The target was the U6 snRNA-associated Sm-like protein LSm5 from Mesangiospermae.

Target sequence: MATNPSQLLPSELIDRCIGSKIWVIMKGDKELVGTLRGFDVYVNMVLEDVTEYEITAEGRRITKLDQILLNGNNIAILVPGGSPDPE

Starting minibinder sequence: SKLRKFKRELVKAIKETGLDVVIFFQQDDDSFHLFIITIPKNPEDKLRDFLEFIRDKLKDFLSSFSFFEIGAVNADGKPIYILYLEKEEQ

Co-folded model of the target and the binder:
Amino acid sequence: MATNPSQLLPSELIDRCIGSKIWVIMKGDKELVGTLRGFDVYVNMVLEDVTEYEITAEGRRITKLDQILLNGNNIAILVPGGSPDPE
Amino acid sequence: SKLRKFKRELVKAIKETGLDVVIFFQQDDDSFHLFIITIPKNPEDKLRDFLEFIRDKLKDFLSSFSFFEIGAVNADGKPIYILYLEKEEQ
Repeated sequence: MATNPSQLLPSELIDRCIGSKIWVIMKGDKELVGTLRGFDVYVNMVLEDVTEYEITAEGRRITKLDQILLNGNNIAILVPGGSPDPE
Repeated sequence: SKLRKFKRELVKAIKETGLDVVIFFQQDDDSFHLFIITIPKNPEDKLRDFLEFIRDKLKDFLSSFSFFEIGAVNADGKPIYILYLEKEEQ
């Protein structure tokens, strides 16, 4: 019961992030930090209070968004509680 | 924060596999958890090969934790297989 450290279910890990900030690293040159409000089995996600970081030829562009829907196909890495380099 | 060092390599590896996967990375004080979430059904042998490639890429980083866990799971939470390595006291 309490002695099985490898019994974590990944859906429970993502569920525990609902209501908390999550760092989303996209397959392209974009990263986002926002509050996770929901997800589905395809890892489509709804984020609120989002900060979007985009790498451009002129440097990093930062955009604020109220709410977005992310397609799971475009997501590479999920990091609970993290954020991009301030660079 | 330590993910910063390997972020570019992980994204490149995901794009190069041709698999539809998302990496869920969580680091606690002295433990590391990395799960490969497969969105559609992928061949299990390719998922295993990809997981082992990621483990080899992170080898030096993982040696800094007293416990780490690397595995592959479905998006609905059912495990496909979990590669589990525990480092004894150093």

All structures were computed, and every statement about binding rests on a prediction of the interface, not on a measurement.

The first mutant carried I23->T in the binder's first strand, where I23 lay against target I77 and formed backbone hydrogen bonds with target A76 and L78. Once it was introduced, the predicted interaction persisted essentially unaltered, and the starting design remained the reference. Threonine kept the strand pairing and hydrogen-bonded to the A76 backbone, perhaps offsetting the lost I77 contact.

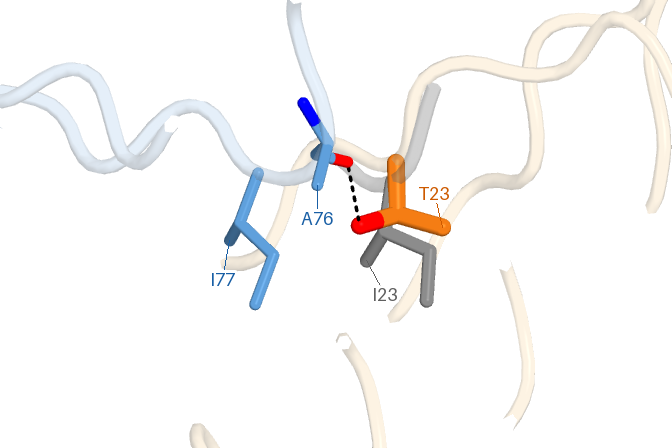
I23->T beside target A76 and I77, with the old side chain gray, the new one orange and target residues blue. Dashes in these pictures mark polar contacts in a single prediction; some don't hold up in repeat predictions, and the text doesn't count them.

I80->A shortened a binder loop residue with no steady target contact. This mutant outperformed the reference in predicted binding and replaced it. Alanine made no steady contact either, so the contacts did not explain the gain.

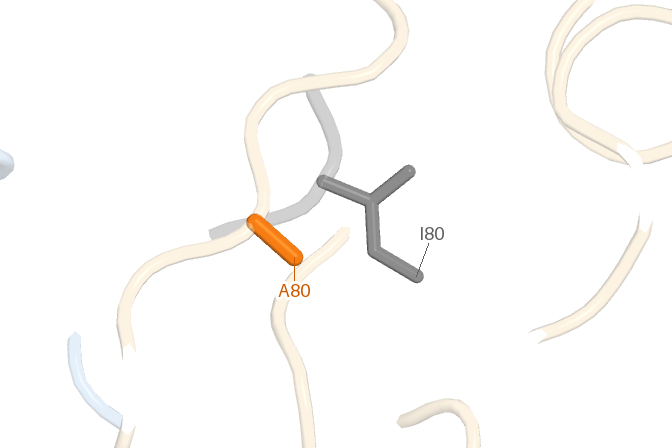
I80->A, with no target residue close enough to draw.

K7->F + V11->L + I37->L + V73->Y involved the binder's first helix, where K7 formed a salt bridge with target E31 and V11 met target K27, A76 and I77. Binder I37 and V73 touched target I14 and P10, respectively. The modelled interface became weaker. F7 gained hydrophobic contacts but gave up its salt bridge, while L11 only grazed the target; either could have contributed.

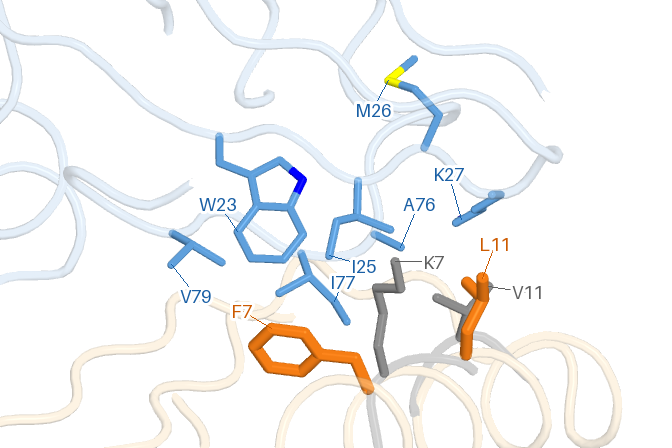
K7->F and V11->L near target W23, I25, K27, A76 and I77.

V11->F + D20->Y + F35->L + V73->I altered the same helix position, a loop residue without steady contact, and the binder's contacts with target L13 and P10. The result was a large decline in predicted binding, and the complex could not be modelled reliably. Phenylalanine may have been too bulky at position 11, though its effect was not isolated.

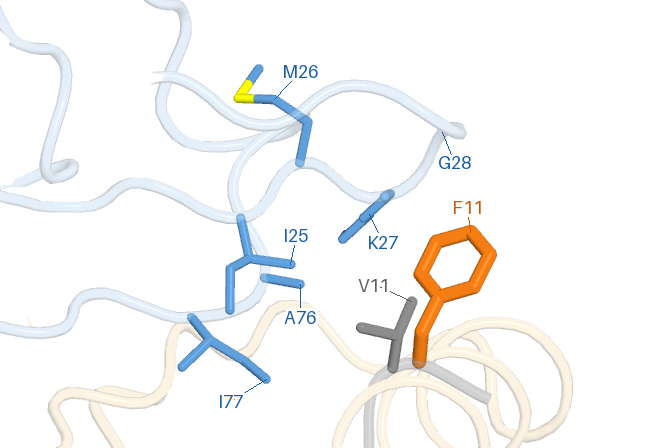
V11->F near target I25, K27, A76 and I77.

In R4->Y + D20->N + F25->A + D29->P, binder R4 had brushed target P84 to P86, and neither aspartate had steady contacts. Binder F25 had rested on target V79 and paired with the L78 backbone. With these mutations the predicted interaction strengthened, and the mutant became the reference. A25 kept the backbone bond without the V79 contact, while Y4 and N20 lightly touched target W23 and N73, respectively. The ring at position 25 was apparently dispensable, but no single mutation could be credited.

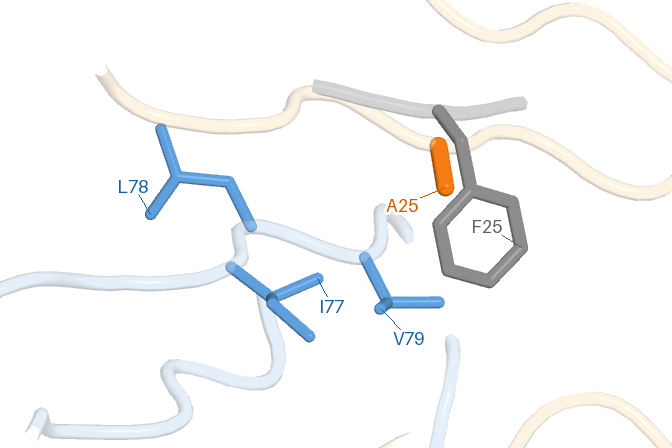
F25->A beside target I77, L78 and V79.

A75->E replaced a binder loop alanine in light contact with target P10, V41 and V43. The mutant underperformed the reference in predicted binding. The binder shifted, and E75 settled against target L9 and P10, suggesting that a larger, charged group did not suit this nonpolar site.

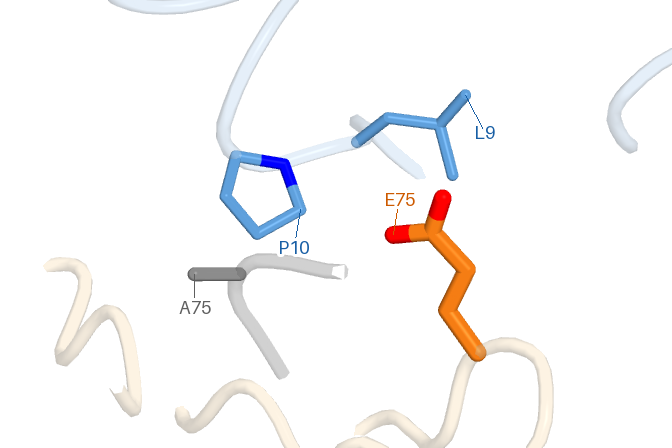
A75->E near target L9 and P10, with the old binder overlaid on the new pose.

F24->W + F35->V + N74->L + Y84->F included binder F24, which sat among target L13, I14, C17, L78 and P80. Binder F35 touched target L8 and L13, N74 grazed target P10, and Y84 had no steady partner. The computed interface weakened. Tryptophan retained the contacts of F24, whereas V35 no longer reached L8, a possible source of the loss.

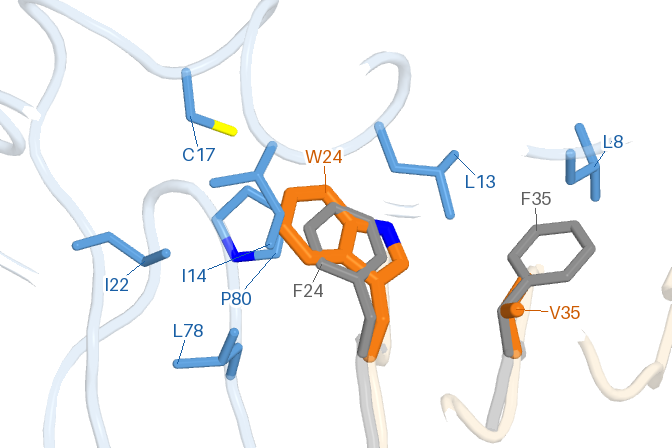
F24->W and F35->V with target L8, L13, I14, C17, L78 and P80.

K15->R exchanged a binder helix lysine that leaned on target K27 and hydrogen-bonded to its backbone. A decline in predicted binding followed. Arginine still touched K27 but lacked the hydrogen bond, so the geometry of the donor probably mattered beyond its charge.

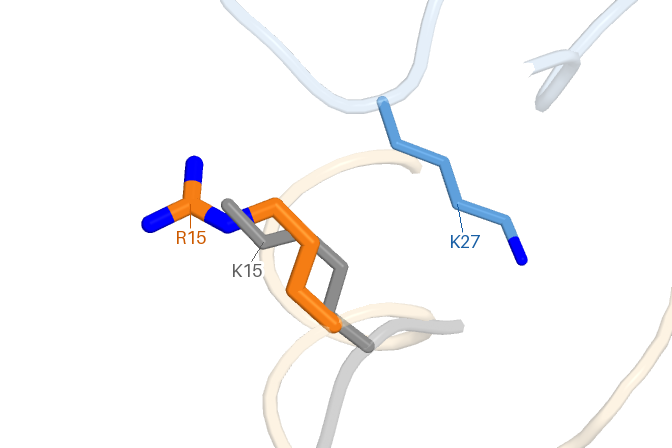
K15->R beside target K27.

A75->D placed a shorter acid at the binder position bordering target P10, V41 and V43. Once it was introduced, the predicted interaction weakened sharply. D75 hydrogen-bonded to target S11, but the binder moved and its V73 lost target L8. As with glutamate, the charge seemed to be accommodated only by displacing the binder.

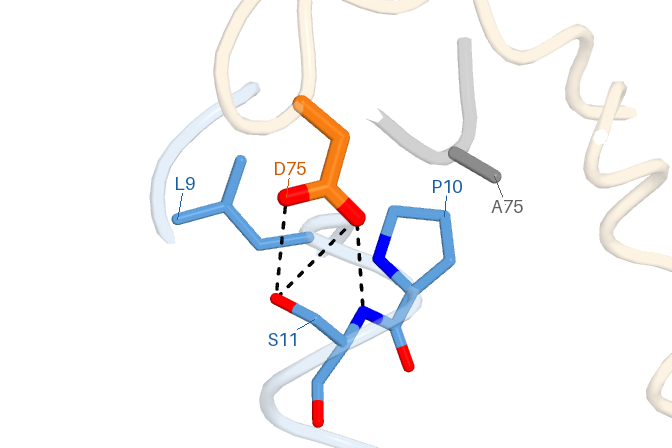
A75->D near target L9, P10 and S11, with the old binder overlaid on the new pose.

Y81->I changed a binder loop residue that made no steady target contact. Its predicted binding fell far below that of the reference. I81 also stayed off the target, yet the pose moved and contacts with the target's K27 backbone, V43 and P80 were lost. The tyrosine may have supported the binder's own fold.

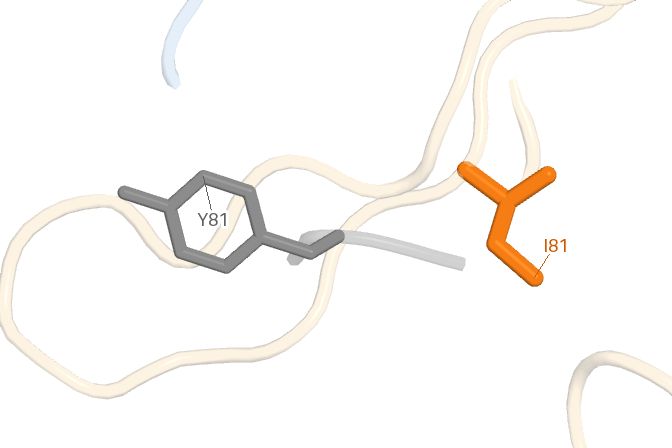
Y81->I, with the old binder overlaid on the new pose and no target residue close enough to draw.

V11->S + K15->S + V22->E + P79->Y covered both binder helix residues touching target K27, along with binder V22, which nestled against target V43, I75 and L78. Binder P79 had no steady contact. The predicted interface became much weaker, and no dependable pose emerged. Burying a charge at position 22 and trimming the helix side chains were both plausible causes.

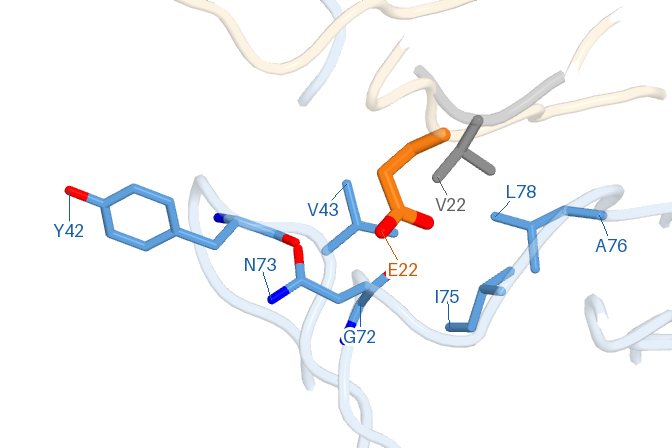
V22->E near target V43, I75 and L78, with the mutant overlaid on the earlier design's pose.

V22->T + I37->H + V73->I + L83->E revisited binder V22. Binder I37 had touched target P10 and I14, V73 had touched target L8 and P10, and L83 had brushed target A2. Predicted binding declined steeply. In a shifted pose, T22 hydrogen-bonded to the target's I75 backbone but lost V43, and H37 moved onto V43. Polar groups probably suited this hydrophobic surface poorly.

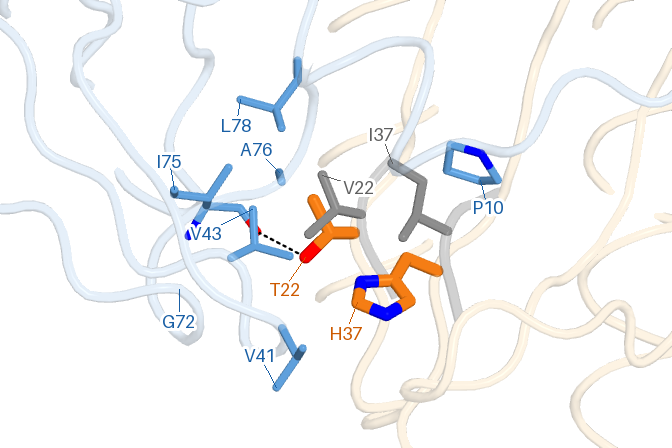
V22->T and I37->H near target P10, V43, I75 and L78.

K7->L + V11->T + P43->D + A80->T replaced the binder lysine paired with target E31, the valine against target K27, A76 and I77, and two loop residues without steady contacts. The modelled interaction weakened. L7 reached target I77 but could not form the salt bridge, and T11 kept only A76. Both losses may have counted.

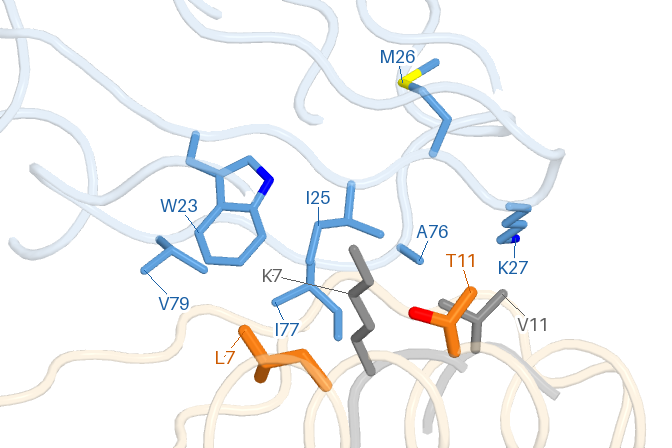
K7->L and V11->T near target W23, I25, K27, A76 and I77.

Q26->I altered a binder strand residue resting on target P80. The mutant underperformed the reference in predicted binding. Isoleucine still met P80, but the binder's K7 salt bridge and K15 hydrogen bond disappeared, so the cost may have been indirect.

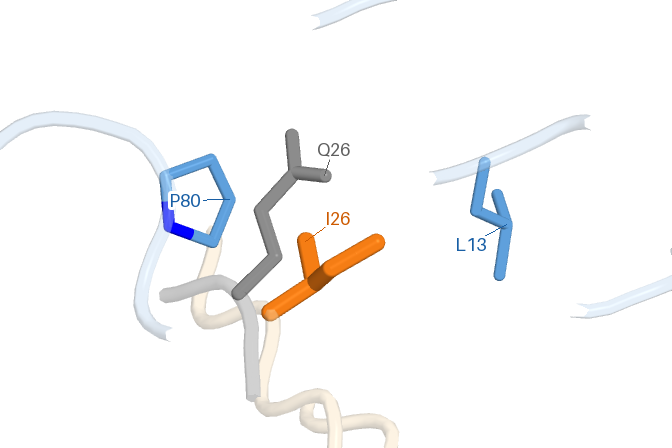
Q26->I with target L13 and P80.

L10->Y + Y81->H + L83->V + L85->A combined the binder helix residue facing target I77 with loop residues that had little or no target contact. The computed interface became far weaker. Y10 still touched I77, but neighbouring V11 lost target A76 and I77. The larger ring may have pushed the helix away, although the loss of Y81 could also have been responsible.

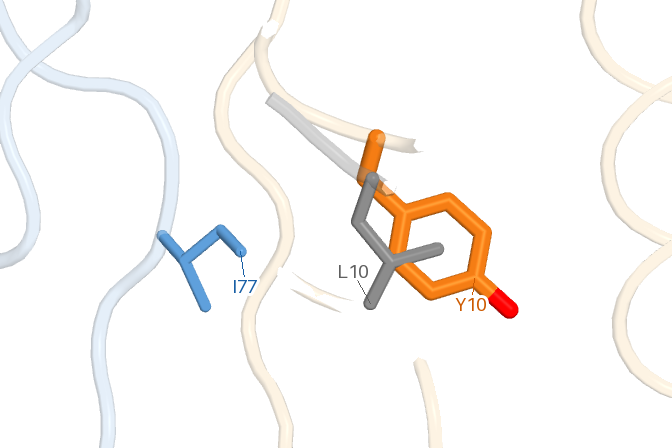
L10->Y beside target I77.

F24->L + A25->L + I37->L + A75->E changed binder residues facing the target's L13/I14/C17 patch, L78 backbone, P10/I14 pair and P10/V41/V43 surface, respectively. The outcome was a large drop in predicted binding. L25 added contacts with target I77 and V79, but L24 lost I14 and C17, and L37 lost I14. Poorer coverage of the target helix probably compounded the penalty already seen with A75->E.

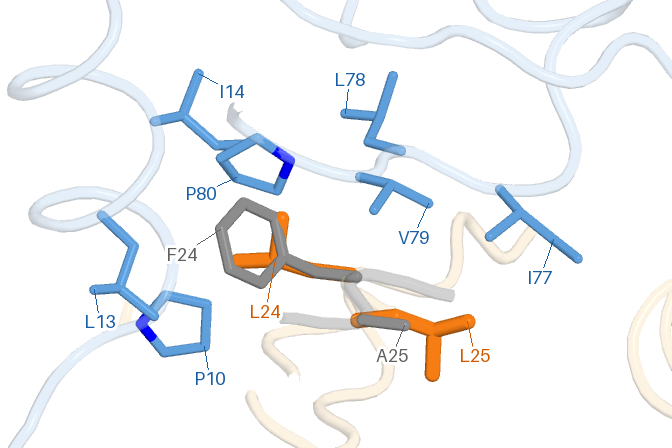
F24->L and A25->L with target L13, I14, I77, L78, V79 and P80.

Y4->L + V11->Y + F24->V + Y81->H replaced binder Y4, which grazed target W23, together with the interface residues V11 and F24 and the non-contacting Y81. The predicted interaction weakened greatly. Y11 hydrogen-bonded to the target's K27 backbone, while binder K15 lost its hold there. V24 reached only target L78 and P80, which likely left the hydrophobic patch underfilled, though the causes could not be separated.

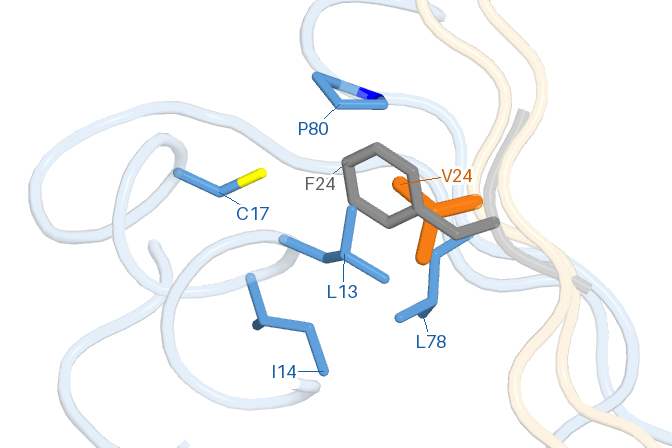
F24->V with target L13, I14, C17, L78 and P80.

F24->M alone replaced the binder ring seated among target L13, I14, C17, L78 and P80. This mutant fell far short of the reference in predicted binding. Methionine lost C17, and binder Q26 and F35 lost target P80 and L8, respectively. A flexible chain apparently could not substitute for a broad, rigid ring.

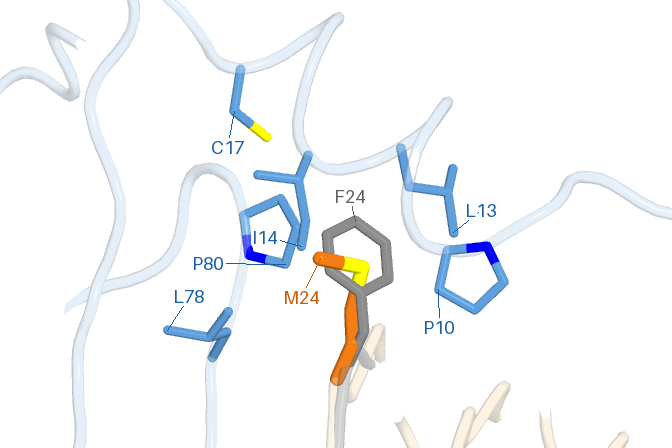
F24->M with target L13, I14, C17, L78 and P80.

The best design carried I80->A and R4->Y + D20->N + F25->A + D29->P. Its interface was modelled with confidence, and its predicted binding was far better than that of the starting design.

Final sequence: SKLYKFKRELVKAIKETGLNVVIFAQQDPDSFHLFIITIPKNPEDKLRDFLEFIRDKLKDFLSSFSFFEIGAVNADGKPAYILYLEKEEQ

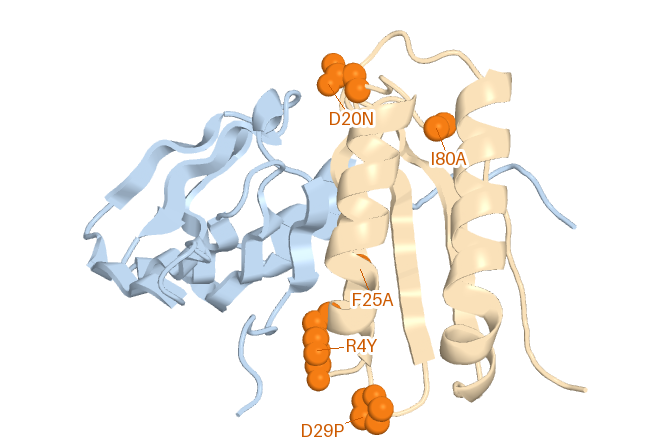
The final complex, with the target pale blue, the binder pale orange and side chains that differ from the start as orange spheres.

The predictions favored a binder strand whose positions 23 and 25 paired with the backbone of target A76 and L78; threonine was tolerated at 23, and alanine sufficed at 25. Phenylalanine was preferred at binder position 24, filling the patch formed by target L13, I14, C17, L78 and P80, and glutamine at 26. Nonpolar binder residues V22, F35, I37, I39 and V73 covered the adjoining surface, including target L8, P10 and V43. On the binder helix, the favored arrangement had L10, V11 and I14 against target A76 and I77, flanked by K7 pairing with target E31 and K15 bonding to the target's K27 backbone. Support for V11, V22 and several of their neighbours came only from combined mutations. The predictions argued against smaller aliphatic residues at binder position 24, acids at 75, arginine at 15, and replacing Y81, even though that tyrosine made no steady contact with the target.